# Design review: a nanobody against a bacterial AIG2-like protein

## The starting design

The target was a bacterial gamma-glutamylcyclotransferase AIG2-like domain-containing protein, and the binder a 115-residue nanobody (VHH). All structures and binding outcomes here were computed rather than measured.

Target sequence: MKPLFVYGTLCPGRSNAHILEAIGGEWRPGYVTGTFYARGWGAAADFPGIVLDAHGPRVNGYLFLSDRLAAHWPMLDDFEEGYDRVPVEVTTDDGQQISAWIYQLQPRG

Starting binder sequence: QVQLQESGGGLVQPGGSLRLSCAASGSDFPIPLMGWYRQPPGKQREWVATISLGGNTNYADSVKGRFAISRDNAKNTVYLQMNDLKPEDTAVYYCNAAKRMFSSWGQGTQVTVSS

Modelled complex:
Amino acid sequence: MKPLFVYGTLCPGRSNAHILEAIGGEWRPGYVTGTFYARGWGAAADFPGIVLDAHGPRVNGYLFLSDRLAAHWPMLDDFEEGYDRVPVEVTTDDGQQISAWIYQLQPRG
Amino acid sequence: QVQLQESGGGLVQPGGSLRLSCAASGSDFPIPLMGWYRQPPGKQREWVATISLGGNTNYADSVKGRFAISRDNAKNTVYLQMNDLKPEDTAVYYCNAAKRMFSSWGQGTQVTVSS
């Protein structure tokens, strides 16, 4: 089961943290690399997001690890309209590389 | 800026039913995710059920099979049908409306299940 990497309001202590807390799981801090945009486009025009780039700057966030994620992907995909759920390699704060899912901005049209 | 108004709470006997409603008003529609949470006496708030704009539903194990969440997107209203109510369902029930940048919470409606 791949964890979900989050970097916005789904993070612990943020305004939507309760959504993942309801699923139940564990958190690990880490980062991915990419360009962070303060404003997206299309369905994400009023919201920030990342476009992954292996050579880009670090974007800090959290891995959410839960065996229950599979039942909730349809809800999470609906919640993240304007973003695509794609694989990513996450570097944890203790230096491990973990394969995860991330929501990144959809390509411009 | 979404404001939420819950209704439908009350006193009910064990085995009874109630239907909660939560009407959303303001701006920034449609709302991608709506849900119900509850706070039993002396306990922390706990998740009950959520429903996405696309109609995907999820339930806490403790209510699965007894509660049903639904929404009317034209009215921006979410409902919770509560059947076969038990004393442990006694709580203040809170409506939540979540969008990527923010979450809004209602003030809550009391449900009391007692003989």

Numbering runs sequentially along each chain and follows no antibody scheme. The binder's CDR3 lay against target loops carrying T9, N16, F47 and E80. CDR1 and CDR2 met the target helix spanning A71 to F79, while framework residues Y37, W47 and W105 rested on the helix bearing target H18 and A22. Each step was made from the baseline, meaning the best design up to that point.

## The CDR loops and the target helices

Step 1 made L33I/A98P/M101L/S103D. Binder L33 had rested on target I19, M75 and F79, and A98 had grazed target N16, I19 and F79. M101 had covered target F47 and P48, and S103 had hydrogen-bonded to target N16 and H18. The variant was predicted to engage the target far less strongly than the baseline. No reliable pose emerged. Proline may have distorted CDR3, but its effect was not isolated.

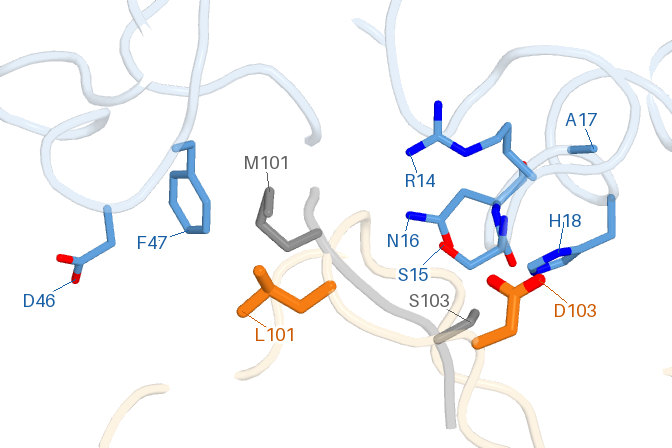
M101L and S103D, overlaid on the baseline pose near target N16, H18 and F47, with old side chains gray, new ones orange and target residues blue. The close-ups each come from a single predicted structure, whose polar contacts are dashed; the text counts only contacts that most of the models share.

Step 2 made S52W/G55N/N58H/M101I. Binder S52 had touched target M75 and hydrogen-bonded to target D78, which G55 grazed. N58 had bonded to the backbone of target A71, and M101 had covered target F47 and P48. This binder underperformed the baseline by a wide predicted margin. It could not be placed with confidence, perhaps because tryptophan needed more room than the helix allowed.

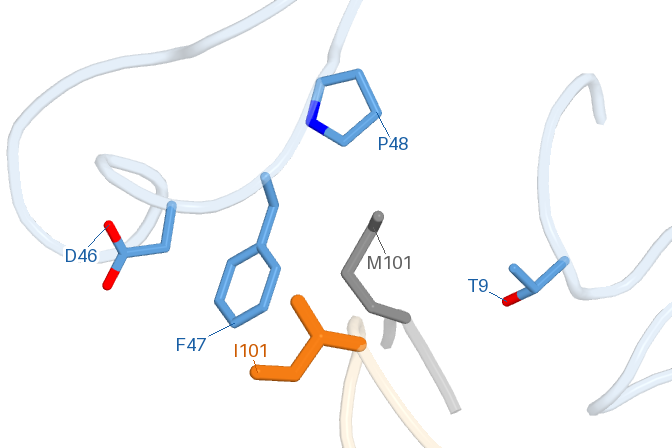
M101I, overlaid on the baseline pose beside target F47 and P48.

Step 3, S52Y/K99Y, replaced the serine bonded to target D78 and a lysine that lay on target F47 and bonded through its backbone to target N16. The model suggested much lower affinity than before. The pose was uncertain, and crowding at binder position 52 was again a possible cause.

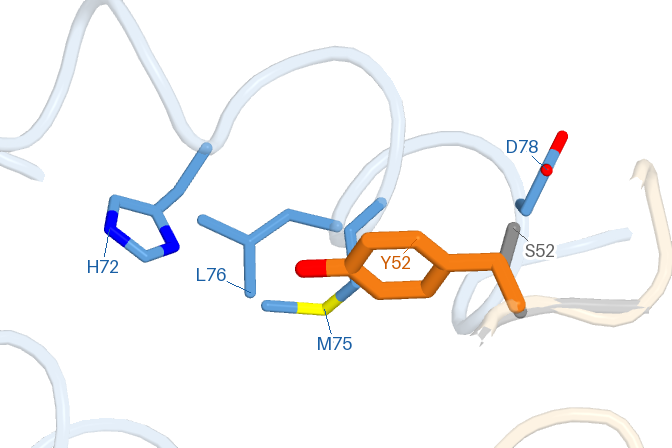
S52Y, overlaid on the baseline pose beside target M75 and D78.

Step 4 made P32L/N58G/F102M/S103D. Binder P32 had touched target F79, and N58 target A71 and H72. F102 had brushed target S15 and N16, and S103 had bonded to target N16 and H18. Swapping these in was predicted to leave a far weaker binder. No dependable pose resulted, possibly because two hydrogen-bonding side chains were replaced together.

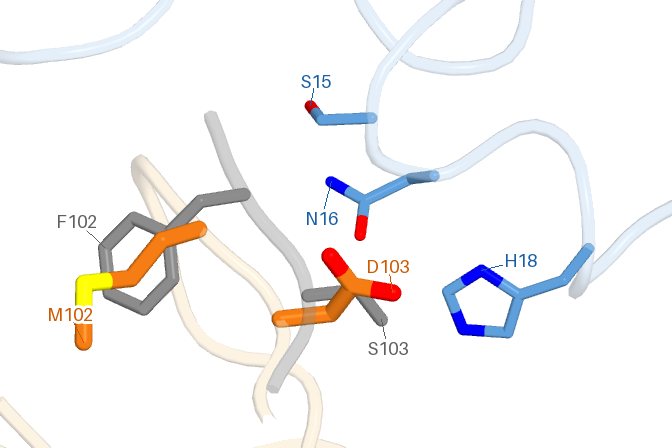
S103D and F102M beside target S15, N16 and H18.

Step 5, S103H, changed only the serine bonded to target N16 and H18. The modelled complex bound far less tightly than the baseline. Although it gave no trustworthy pose, this single change suggested that the site suited a small hydroxyl and had little room for a ring.

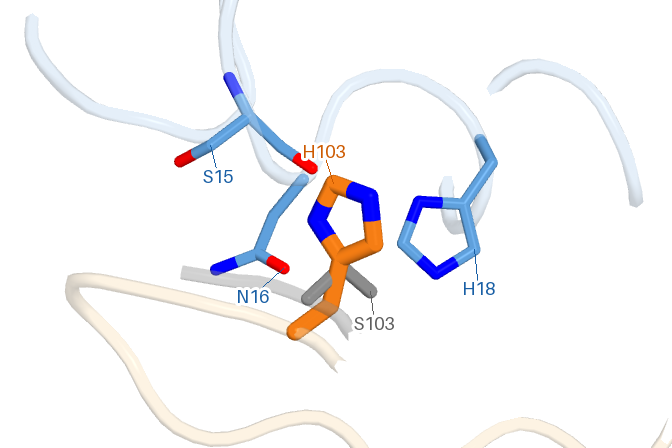
S103H beside target S15, N16 and H18.

Step 6 made L33N/S52K/N58E/F102N. Binder L33 had met target I19, M75 and F79, S52 and N58 had bonded to target D78 and A71, and F102 had skimmed target S15 and N16. Predicted binding was sharply down against the baseline. The placement was unresolved, and a polar residue facing the hydrophobic patch was one of several plausible costs.

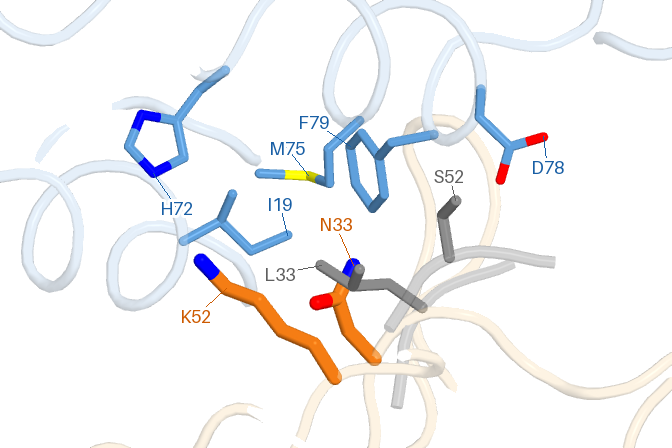
L33N and S52K near target I19, M75, D78 and F79.

## CDR3 and the surface around target H18 and E80

Step 7, L33M/R100F, changed the leucine on that patch and a heavily connected arginine. Binder R100 had formed a salt bridge with target E80, lain against target F47 and Y83, and hydrogen-bonded to target T9, N16, P48 and Y83. The variant was computed to engage far less strongly than the baseline. No convincing pose appeared. Phenylalanine cannot form a salt bridge, which probably contributed.

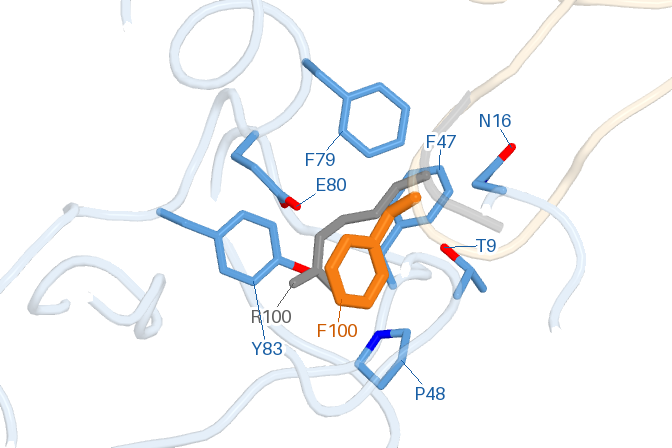
R100F among target F47, E80 and Y83.

Step 8, N96E, replaced an asparagine that sat against target H18 and hydrogen-bonded to it. The binder fell far short of the baseline in predicted binding. Its pose was unreliable, but a longer, charged side chain plausibly fitted poorly where binder Y37 and W105 also met that histidine.

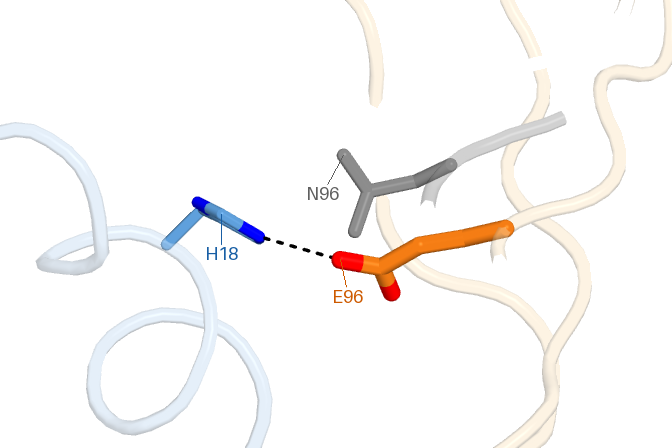
N96E beside target H18.

Step 9 made S52N/G55L/N96F/R100D. Binder S52 and, faintly, G55 had contacted target D78, while N96 had bonded to target H18 and R100 had paired with target E80. The model put affinity lower than before. The binder adopted a different pose: F96 lay on target P29, D100 met target P12, R14 and Y62, N52 grazed target E21, and L55 had no lasting partner. Repulsion between binder D100 and target E80 may have disfavored the original arrangement.

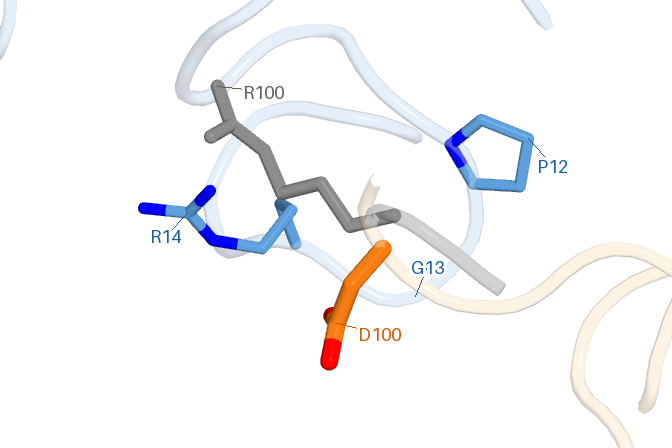
R100D near target P12, G13 and R14, with the old binder overlaid on the new pose.

Step 10 made N56L/K99Y/M101R/F102T. Binder N56 had touched target P74 and bonded to target D78, K99 and M101 had lain on target F47, and F102 had brushed target S15 and N16. These swaps were expected to leave a much weaker binder. L56 lost the bond to target D78, Y99 left target F47, and T102 remained peripheral. R101 gained a backbone bond to target S15 but lost target P48. Binder S52 and R100 also lost contact with target M75 and P48, respectively, so the cost was probably spread over both loops.

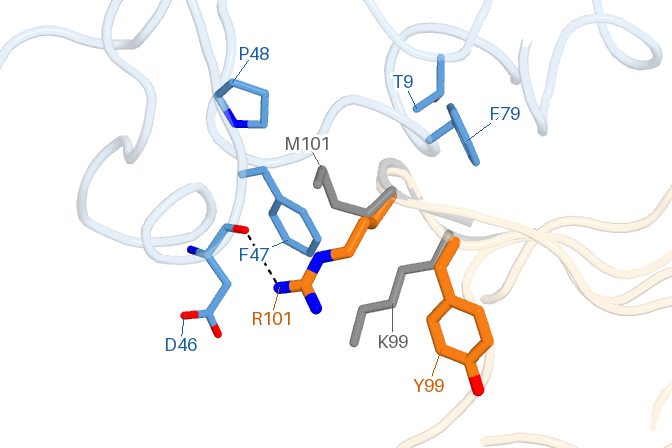
M101R and K99Y near target D46, F47 and P48.

Step 11, R100K, changed the arginine that paired with target E80 beside F47 and Y83. The predicted complex bound about as tightly as the baseline, and the change was not kept. Lysine preserved the salt bridge, packing and backbone bonds but lost the hydrogen bonds to target P48 and Y83, while binder M101 gained a backbone bond to target S15. A long, positive side chain appeared to be sufficient.

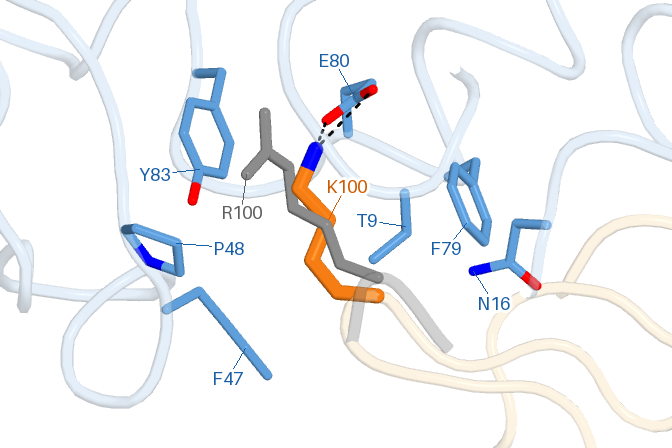
R100K among target F47, P48, E80 and Y83.

Step 12, A98S, replaced an alanine in light contact with target N16, I19 and F79. Computed binding was roughly flat, so the starting design remained the baseline. S98 bonded to target H18 and the M101 backbone to target S15, but S103 lost its bond to target N16 and R100 its bond to target P48. The gains and losses may have cancelled.

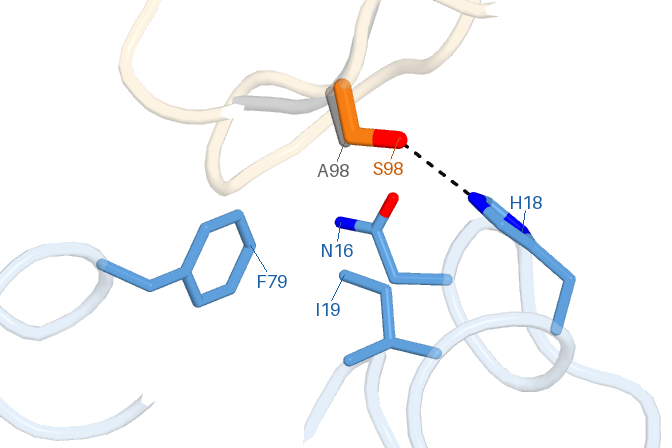
A98S near target N16, H18, I19 and F79.

## The loops facing target D46, D78 and E81

Step 13 made G54R/F102E. Binder G54 had bonded through its backbone to target D78, and F102 had skimmed target S15 and N16. The variant was predicted to engage more strongly and became the baseline. R54 lay against target D78 in a salt bridge, while E102 stayed marginal. Binder M101 gained the backbone bond to target S15, and R100 lost its bond to target P48. The new charge pair was a plausible explanation, though neither change was tested alone.

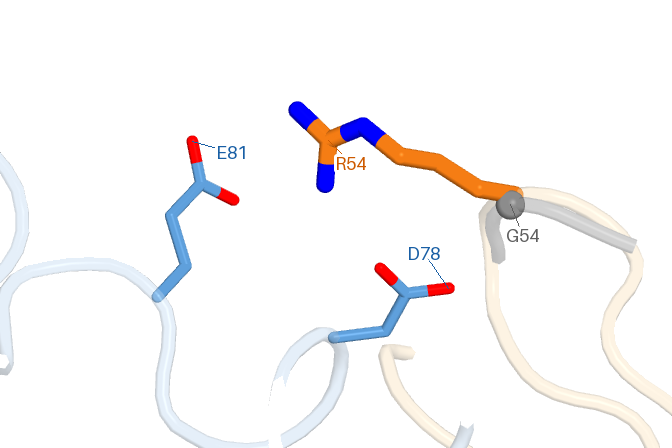
G54R beside target D78 and E81.

Step 14, L53N, changed a leucine with no persistent target contact. This binder outbound the baseline in the prediction and was carried forward. N53 only brushed target D78 and E81, and binder S52 lost its packing on target M75, so the contacts did not explain the gain. A polar residue may simply have suited this acidic edge.

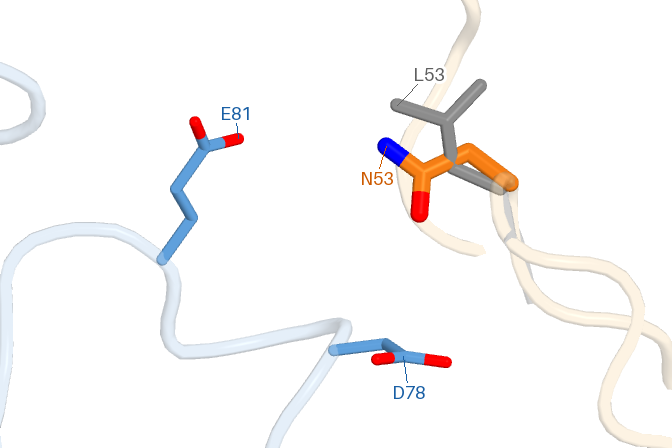
L53N beside target D78 and E81.

Step 15 made F29Y/P32K/L33V/R100K. Binder F29 had lacked a steady partner, P32 had touched target F79, L33 had by now rested on target I19 and M75, and R100 had paired with target E80. The model suggested higher affinity than before, and all four changes were kept. Y29 hydrogen-bonded to target D46 and packed against it and target F47. K32 retained target F79 and added a salt bridge to target E81. V33 covered target M75 and F79, K100 kept its salt bridge, and S52 regained target M75. Since R100K alone had been neutral earlier, the gain probably arose within CDR1.

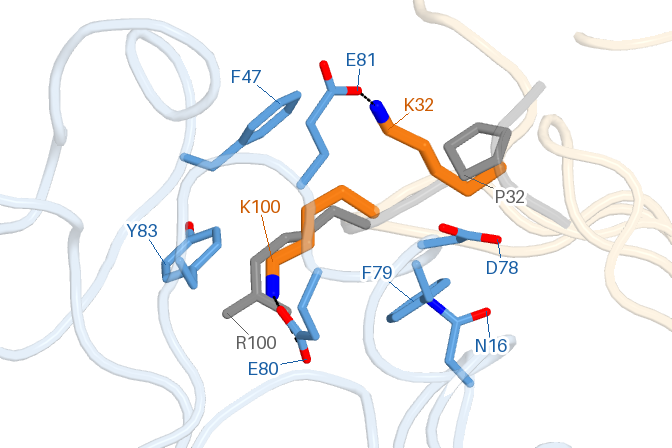
R100K and P32K near target F79, E80 and E81.

## CDR2 and CDR3 along the helices

Step 16 made V33L/S52Y/N96L/M101I. Binder V33 had covered target M75 and F79, S52 and N96 had bonded to target D78 and H18, and M101 had met target S15, F47 and P48. Introducing these was predicted to give a far weaker binder. No reliable pose emerged. Leucine had been accommodated at position 33 before, making the other changes likelier causes.

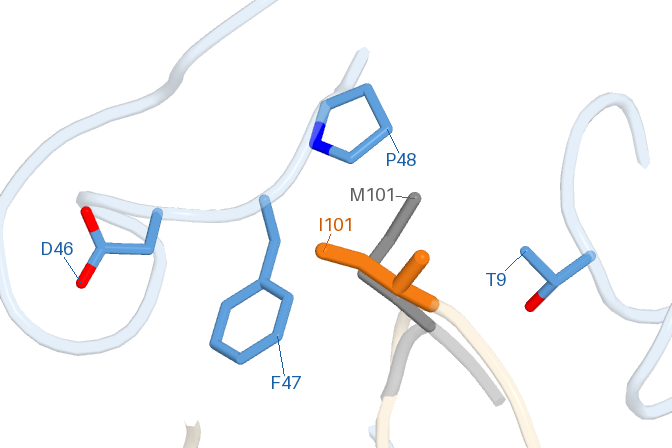
M101I near target T9, F47 and P48.

Step 17, S52R/S103G, replaced the serine bonded to target D78 and the one bonded to target N16 and H18. The modelled complex bound far less tightly than the baseline. Its geometry was uncertain. Arginine may have been too large despite the nearby acid, and glycine removed a hydrogen-bonding hydroxyl.

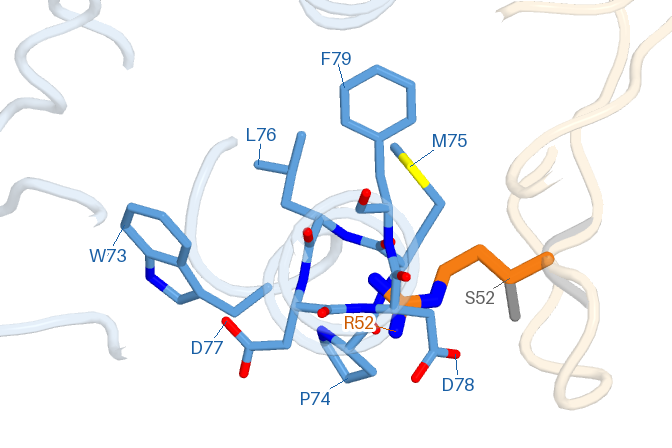
S52R, overlaid on the baseline pose near target M75 and D78.

Step 18, N53L, restored leucine where asparagine had lightly touched target D78. Predicted binding was down against the baseline, so asparagine stayed. L53 made no lasting contact, and binder Y29 lost its hydrogen bond and packing with target D46. The result agreed with step 14 and hinted at an indirect effect on neighboring CDR1.

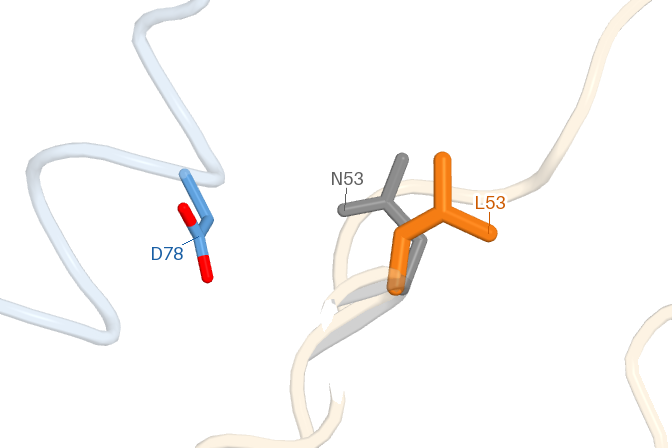
N53L beside target D78.

Step 19 made N58E/A98N. Binder N58 had bonded to the backbone of target A71 and rested on target H72, while A98 had grazed target N16, I19 and F79. The variant was predicted to engage far less strongly than the baseline and was dropped. It could not be placed reliably. Glutamate may have failed because it cannot donate a hydrogen bond to a backbone carbonyl, or asparagine may have crowded position 98.

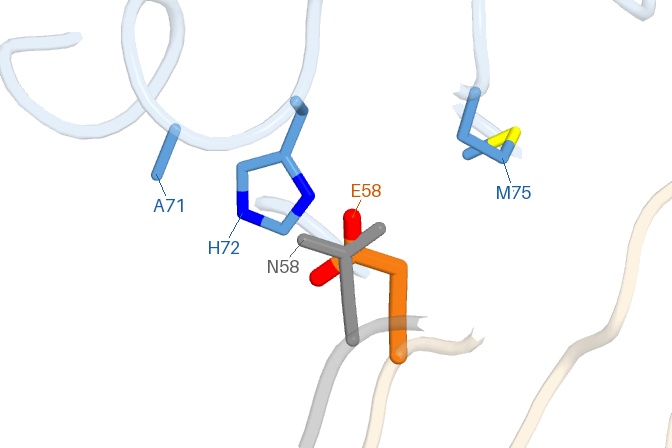
N58E beside target A71, H72 and M75.

## The interface as a whole

The best design came from step 15 and carried F29Y/P32K/L33V/L53N/G54R/R100K/F102E. Its predicted binding was far better than that of the starting design, and its interface was modelled with confidence.

Final binder sequence: QVQLQESGGGLVQPGGSLRLSCAASGSDYPIKVMGWYRQPPGKQREWVATISNRGNTNYADSVKGRFAISRDNAKNTVYLQMNDLKPEDTAVYYCNAAKKMESSWGQGTQVTVSS

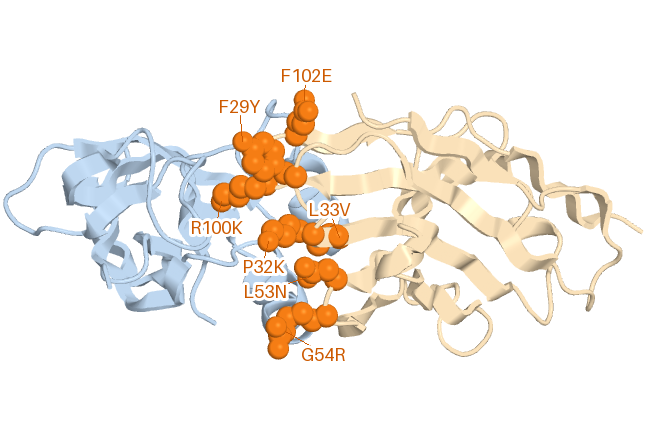
The final complex, with the target pale blue, the binder pale orange and side chains that differ from the start as orange spheres.

The predictions favored a long, positive side chain at binder position 100, either lysine or arginine, paired with target E80. They also favored hydrophobic cover from position 33 over target M75 and F79, and from M101 over target F47 and P48. Around that core, the preferred design matched the target's acids with R54 at D78, K32 at E81 and Y29 at D46, although these arrived in combined changes. Asparagine was favored over leucine at binder position 53 in both directions.

Compact polar side chains supplied the other main hydrogen bonds: binder N96 and S103 at target H18, S52 and N56 at target D78, and N58 at target A71. The clearest changes to avoid were N96E and S103H, each of which sharply lowered predicted binding alone. On the less direct evidence of combined changes, the predictions also disfavored enlarging S52, replacing N58 and removing the positive charge at position 100.